Side-chain substitutions in a minibinder against a cupin domain protein

The target is a cupin domain-containing protein from Bacillales.

Target sequence: MKTANVKKLPLLDLWYDSDNKKRWKANLPFTPKFPLWSGIQTEQSSVVYFELEPGCKLGEHYESSEEILFVISGDVDVVVGDERFEVSDGELLVIPPSTPHFVQNKGEQVAKFLGFFADSESYSTFSEDVSPVGSKVL

Starting binder sequence: GDEELLKKAEELRERLFGGKTLEEVIENAEDLHDEMMEELKELKENNPDDPDIKKFYRNAKRLKGYDPKTIVTVMQIIIRNMLRVFKRRIKQ

Backbone model:
Amino acid sequence: MKTANVKKLPLLDLWYDSDNKKRWKANLPFTPKFPLWSGIQTEQSSVVYFELEPGCKLGEHYESSEEILFVISGDVDVVVGDERFEVSDGELLVIPPSTPHFVQNKGEQVAKFLGFFADSESYSTFSEDVSPVGSKVL
Amino acid sequence: GDEELLKKAEELRERLFGGKTLEEVIENAEDLHDEMMEELKELKENNPDDPDIKKFYRNAKRLKGYDPKTIVTVMQIIIRNMLRVFKRRIKQ
């Protein structure tokens, strides 16, 4: 049996050209379509690991599937639709599919997250093209 | 048509990345990027009114000057997007 260690996975820097604070770093460790993946494939689920530097935001987007978002560490705002939630280390959130949301690191340290999806074919739709890829759909 | 475009994208993926380790691809990132740009330029010239091909070309061209790992990672994502778009267009 193999494991993946999020501390050792290379991260892809992603951002919105329109706002230099909308920057995040991510890996999809169990998704073969993501070139920097772990080499371990899931059949019925997918996972994103991402980080936000202090003051940075994950740009507004929505998911094709329900997301369980785990805050590994950090002091963050998660905005889901029109509601804002202050969350920190150890908290779990459920974000319904097709529901616009974003995450902002309000703390002084790098914030770290896992997102879990019950579909190996999950994808995210962002409000604008995401650099450096140049696509709204990731 | 779109079937030929799909075939060309599949052949490009195989030529650039087929049978290669990630380390080999990273080591040759600039050369592989140059090959991709030559192919995308030809596709753009042969399909001048295709907005998807224009976008693929522009997005790949913007990679020049990035670090090798970013270059090869985004190249693979762009080609995957090419395959997805052309397959969708065929099924419509």

All structures and effects on binding described here are computed predictions, presumably reasonable guesses but not measurements.

In round 1, variant N59H is predicted to behave as a compromised binder relative to the starting design. Binder Asn59, on helix 3, lies against target Gly134 and hydrogen-bonds to its backbone. The histidine variant cannot be placed on the target with confidence, so its contacts are unknown. A compact amide plausibly suits this close approach to the backbone better than a ring does. The starting design remains the current lead.

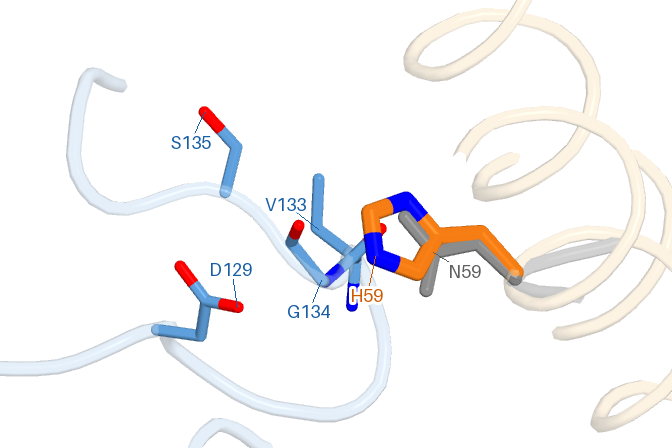
N59H is overlaid on the earlier pose, with the old side chain in gray, the new one in orange, and target Asp129, Val133, Gly134 and Ser135 in blue. Throughout, dashed lines are the polar contacts of just the one model drawn; a bond that most other predictions lack is treated as absent in the text.

In round 2, T70Y+T73W is expected to weaken binding. Both binder threonines sit on helix 4, where Thr70 grazes target Leu12 and Pro132, and Thr73 rests against target Leu12, Pro35 and Leu36. No reliable bound arrangement emerges for the variant. Two large aromatics may overfill the space between the helix and the target, though their effects cannot be separated. Neither is kept.

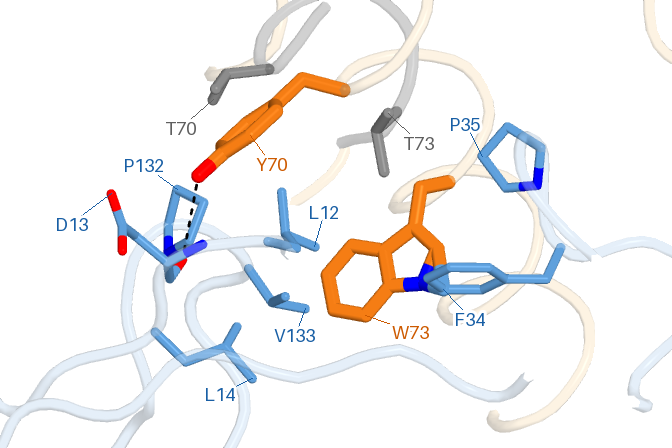
T70Y+T73W is shown with target Leu12, Asp13, Leu14, Phe34, Pro35, Pro132 and Val133.

Round 3 tries L22R+N59D: a worse binder, by prediction. Binder Leu22, on helix 2, lightly touches target Leu36, and arginine puts a charge beside that nonpolar side chain. Aspartate keeps the shape of binder Asn59, the partner of target Gly134, but is charged and lacks the amide's hydrogen-bond donor. Either change could be responsible, and the variant's placement is uncertain. The pair is dropped.

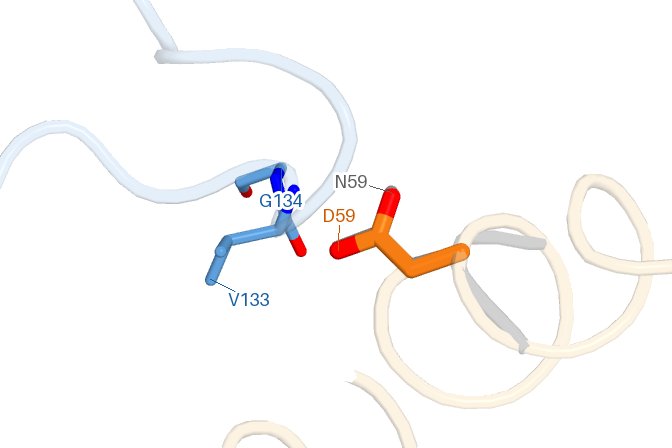
N59D is overlaid on the earlier pose beside target Val133 and Gly134.

Round 4 sets T70F+I78V against the current lead, and predicted binding is weaker. On binder helix 4, Thr70 only brushes target Leu12 and Pro132, as Ile78 does target Val133. Phenylalanine adds bulk while valine removes a carbon, so crowding at one site or looser packing at the other is conceivable. Without a dependable structure of the variant complex, the cause stays open. The lead is unchanged.

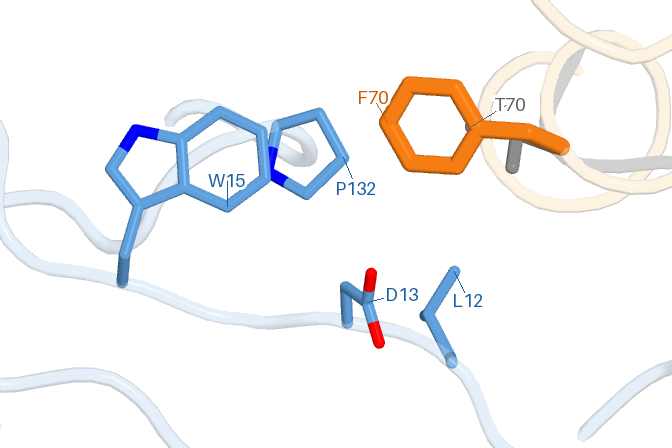
T70F is overlaid on the earlier pose with target Leu12, Asp13, Trp15 and Pro132.

In round 5, the binder bearing R88L is predicted to stick to the target about as well as the current lead. Binder position 88, near the end of helix 4, makes no consistent target contact as either arginine or leucine, which may be why removing its charge matters little. Arg88 stays.

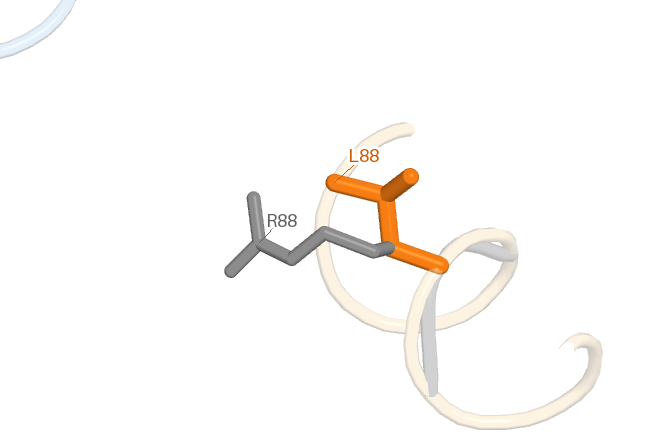
R88L is shown with the old binder laid onto the new pose and no target residue close enough to draw.

In round 6, variant R62H+Y66W is modelled as a compromised binder. Binder Arg62, on helix 3, forms a salt bridge with target Asp17 and a hydrogen bond with target Ser131. Binder Tyr66, in the following loop, leans on target Trp15 and Pro132. The variant has no well-defined position on the target. Histidine, shorter and mostly neutral, probably cannot replace the salt bridge, and tryptophan may be too broad for the tyrosine's site. Both are discarded.

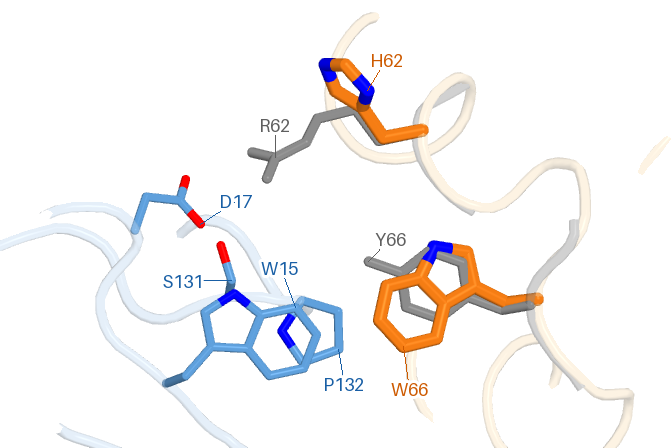
R62H+Y66W is overlaid on the earlier pose with target Trp15, Asp17, Ser131 and Pro132.

In round 7, R13M is expected to improve binding. At binder position 13, on helix 1, a charged side chain gives way to a flexible, nonpolar one. Neither holds a persistent contact with the target in this comparison, so the contacts do not explain the gain. The R13M variant becomes the current lead.

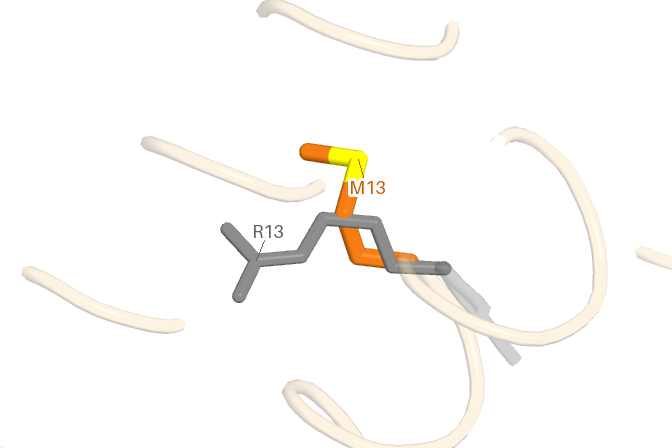
R13M is shown with no target residue close enough to draw.

Round 8 adds K87R: a worse binder in the prediction. The substitution preserves a positive charge near the end of binder helix 4, and neither lysine nor arginine engages the target consistently here. The contacts offer no reason for the loss, but it shows that even a conservative substitution needs checking. Lys87 is retained.

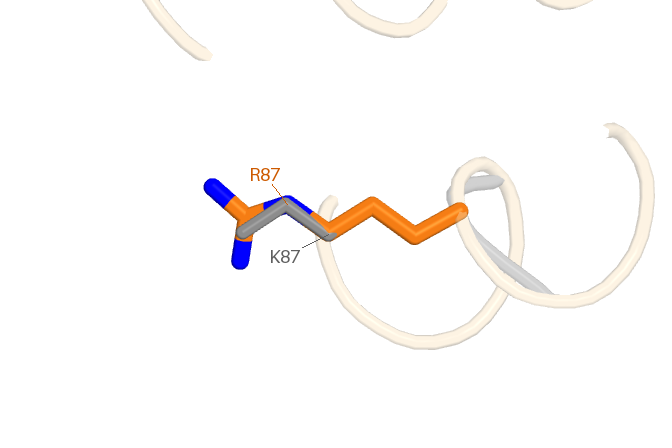
K87R is shown with the old binder laid onto the new pose and no target residue within drawing range.

Round 9 compares K55Q+L63Y with the current lead, and computed binding is far weaker. On binder helix 3, Lys55 forms a salt bridge with target Asp129, while Leu63 just reaches target Pro132. Neutral glutamine cannot supply that charge pairing, and tyrosine needs more room than leucine. Both could contribute, but the modelled complex is too uncertain to tell. Neither goes forward.

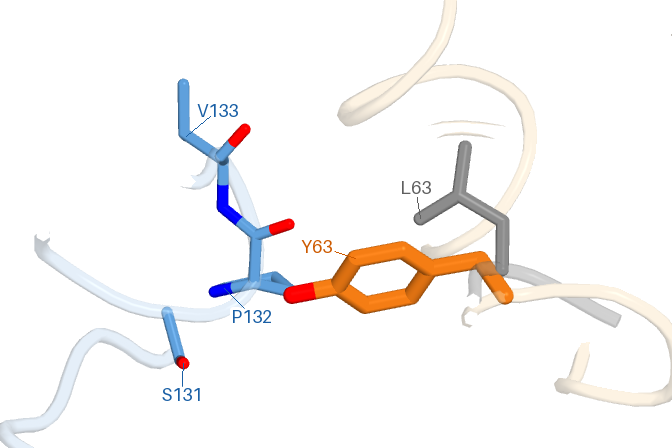
L63Y is overlaid on the earlier pose near target Ser131, Pro132 and Val133.

In round 10, the binder bearing K55H+L63W is predicted to stick far worse than the current lead, and again it finds no convincing fit. Histidine is an unreliable charge partner for target Asp129, and tryptophan brings a still larger ring near target Pro132. Because this round also combines charge loss with added bulk, it cannot show which matters more. The binder keeps Lys55 and Leu63.

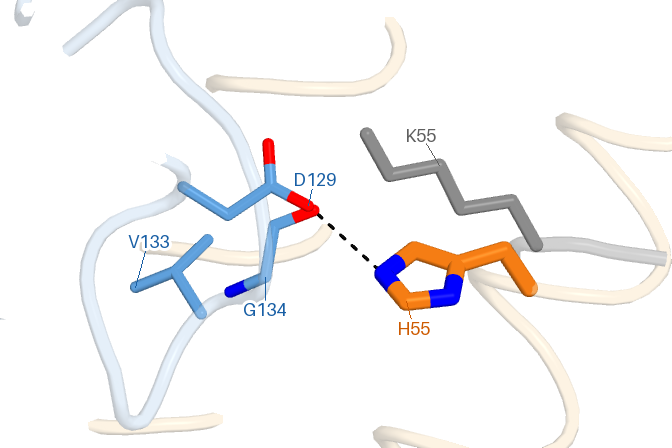
K55H is shown with target Asp129, Val133 and Gly134.

In round 11, variant N81E is predicted to behave as a severely compromised binder. Binder Asn81, on helix 4, makes only glancing contact with target Val133, Ser135 and Val137. Where the glutamate would sit is unclear, but its extra length and negative charge may be hard to accommodate against this loop. A lightly contacting residue is not necessarily free to change. Asn81 stays.

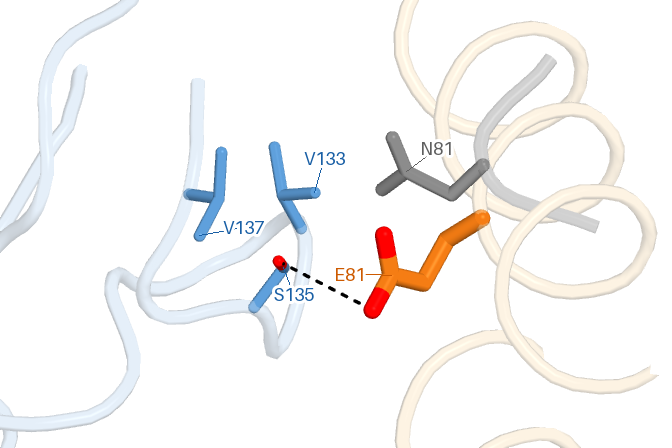
N81E is shown with target Val133, Ser135 and Val137.

In round 12, L22E+I78V is expected to weaken binding greatly. In the current lead, binder Leu22 skims target Pro35 and Leu36, and binder Ile78 skims target Val133. The variant yields no trustworthy complex. Both charges have now fared poorly at binder position 22, which suggests a preference for a nonpolar residue, although each came with a second substitution. The pair is set aside.

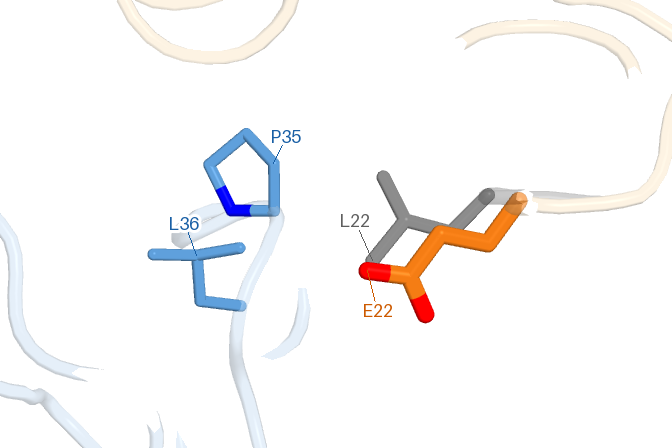
L22E is overlaid on the earlier pose beside target Pro35 and Leu36.

Round 13 brings N59L+T70Q: a far worse binder, as modelled. In the current lead, binder Asn59 hydrogen-bonds to the backbone of target Val133 and Gly134, which a leucine side chain cannot do. Glutamine at binder position 70 also puts a longer polar group near target Leu12 and Pro132. The variant's binding mode is unresolved, but a need for asparagine would agree with rounds 1 and 3. Neither substitution is kept.

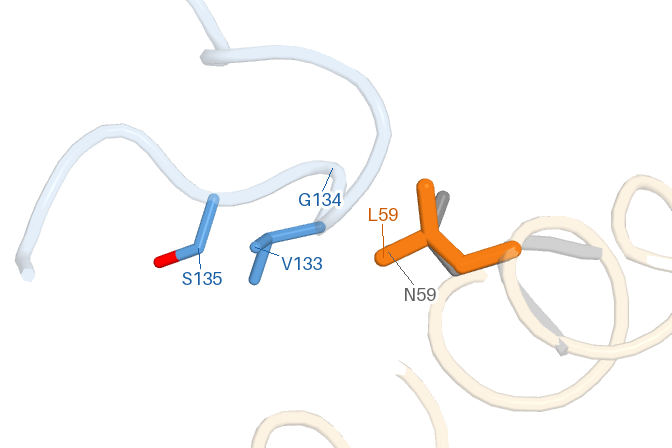
N59L is overlaid on the earlier pose with target Val133, Gly134 and Ser135.

Round 14 weighs T73Y against the current lead, and predicted binding is much weaker. Binder Thr73 nestles against target Leu12, Pro35 and Leu36, whereas the tyrosine variant cannot be positioned reliably. This time position 73 changes alone, supporting the inference from round 2 that it has little room for a large ring. Thr73 remains.

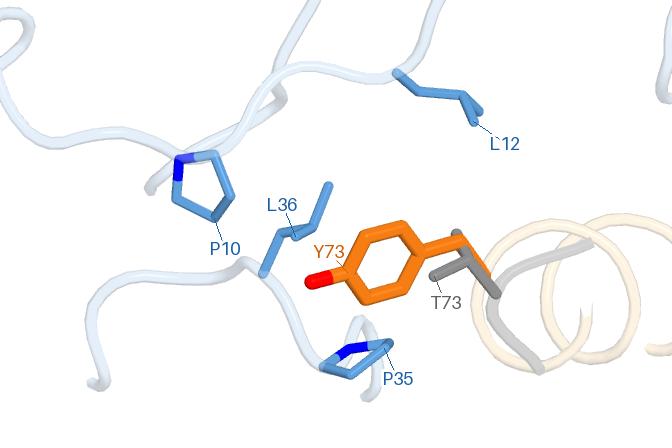
T73Y is shown with target Pro10, Leu12, Pro35 and Leu36.

In round 15, the binder bearing Y66V is computed to stick less well than the current lead. Binder Tyr66 lies against target Trp15 and Pro132, while valine makes no lasting target contact, presumably because it is too short. Elsewhere, binder Leu22 and Val72 gain packing against target Pro35, and binder Gln76 against target Lys33, but binder Arg80 loses its hydrogen bond to that lysine's backbone. The gains apparently do not cover the losses, and the lead is unchanged.

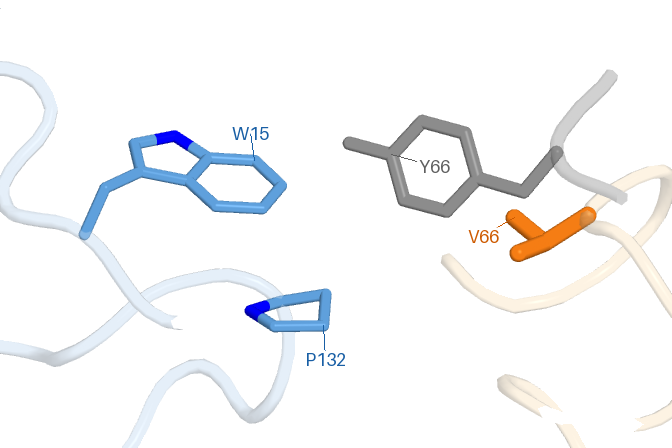
Y66V is shown with target Trp15 and Pro132.

In round 16, variant R62Q+Q76R is modelled as a badly compromised binder. Glutamine removes the charge that pairs binder Arg62 with target Asp17. On binder helix 4, a longer, charged arginine replaces Gln76, which sits against target Pro35. No clear bound geometry results. Losing the salt bridge would fit round 6 too, but neither round isolates that change. Both substitutions are dropped.

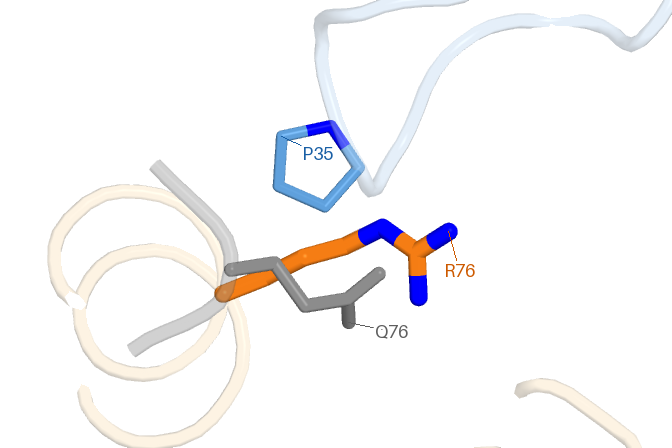
Q76R is shown with target Pro35.

In round 17, Y66F+K69F is expected to improve binding greatly. Binder Phe66 keeps the contact with target Pro132 but gives up the one with Trp15. On binder helix 4, Lys69 lies against target Leu36, whereas Phe69 settles among target Pro10, Leu11, Leu12 and Trp37, a hydrophobic patch well suited to an aromatic ring. Binder Val25, Thr70 and Arg84 also gain packing against target Leu36, Leu12 and Tyr123, respectively. Covering the patch is a plausible explanation, though neither substitution is tested alone. Both join R13M in the current lead.

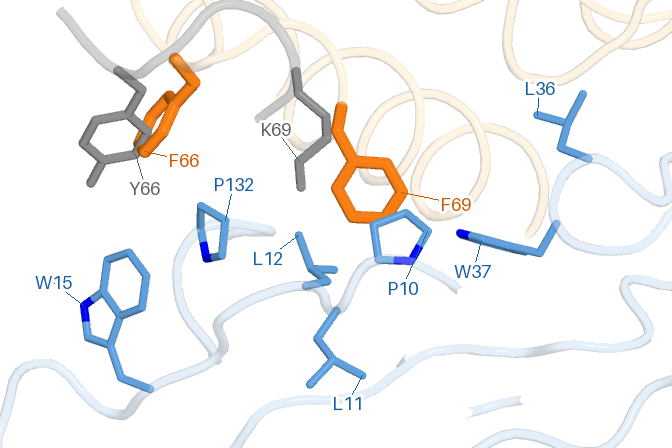
Y66F+K69F is shown with target Pro10, Leu11, Leu12, Trp15, Leu36, Trp37 and Pro132.

Round 18 tries L63F: a far worse binder, by prediction. Like leucine, phenylalanine at binder position 63 makes only marginal contact with target Pro132, so the differences appear elsewhere. Binder Gln76 gains packing against target Pro35, but binder Phe17 and Val25 lose theirs against target Leu36, and binder Asn59 loses its hydrogen bond to the backbone of target Val133. The ring may shift how the helices sit, which would also fit the aromatic variants of rounds 9 and 10. Leu63 stays.

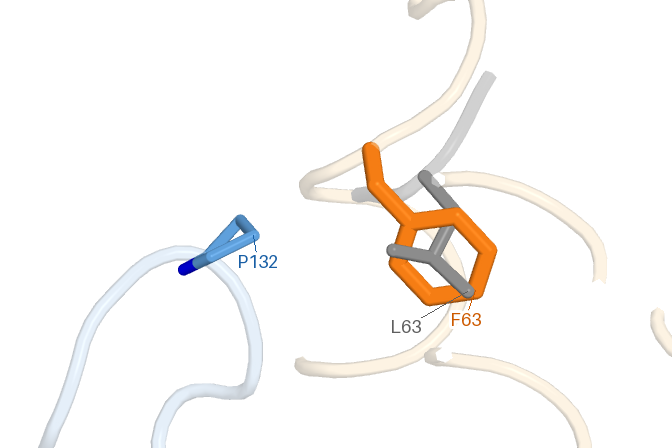
L63F is shown with target Pro132.

The best design overall is the lead from round 17, R13M+Y66F+K69F. It is predicted to bind far better than the starting design, and its interface is modelled with confidence.

Final binder sequence: GDEELLKKAEELMERLFGGKTLEEVIENAEDLHDEMMEELKELKENNPDDPDIKKFYRNAKRLKGFDPFTIVTVMQIIIRNMLRVFKRRIKQ

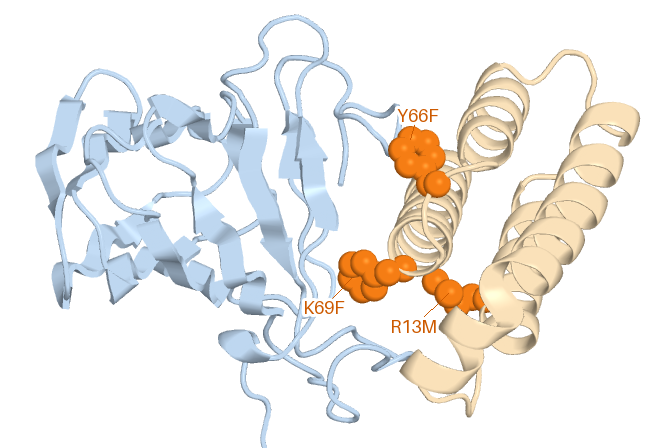
The whole final complex is shown with the target in pale blue, the binder in pale orange and the side chains of R13M+Y66F+K69F as orange spheres.

Against this target, the predictions favor nonpolar coverage of target Pro10, Leu11, Leu12, Leu36 and Trp37. The binder provides it with an aromatic Phe69, supported by hydrophobic Phe17, Leu22 and Val25 and by compact threonines at 70 and 73. In the final complex, binder Met13 also reaches target Phe34. Binder Phe66, Val74 and Ile77 together cover target Pro132 and Val133, and a ring the size of phenylalanine or tyrosine appears to suit position 66.

Along the target loop from Asp129 to Val137, the predictions also favor closely matched polar groups. Binder Lys55 offers a positive charge to target Asp129, binder Asn59 hydrogen-bonds to the backbone of target Val133 and Gly134, and binder Asn81 to that of target Val137. Binder Arg62 seems worth keeping too, although it is only changed in pairs and its earlier salt bridge is not among the final contacts.

The predictions disfavor aromatic rings at binder positions 63 and 73, a short valine at 66, arginine at 87, and the tested replacements for either interface asparagine. With less certainty, since the evidence comes from paired substitutions, they also argue against larger side chains at 70, a charge at 22 and loss of the charge at 55.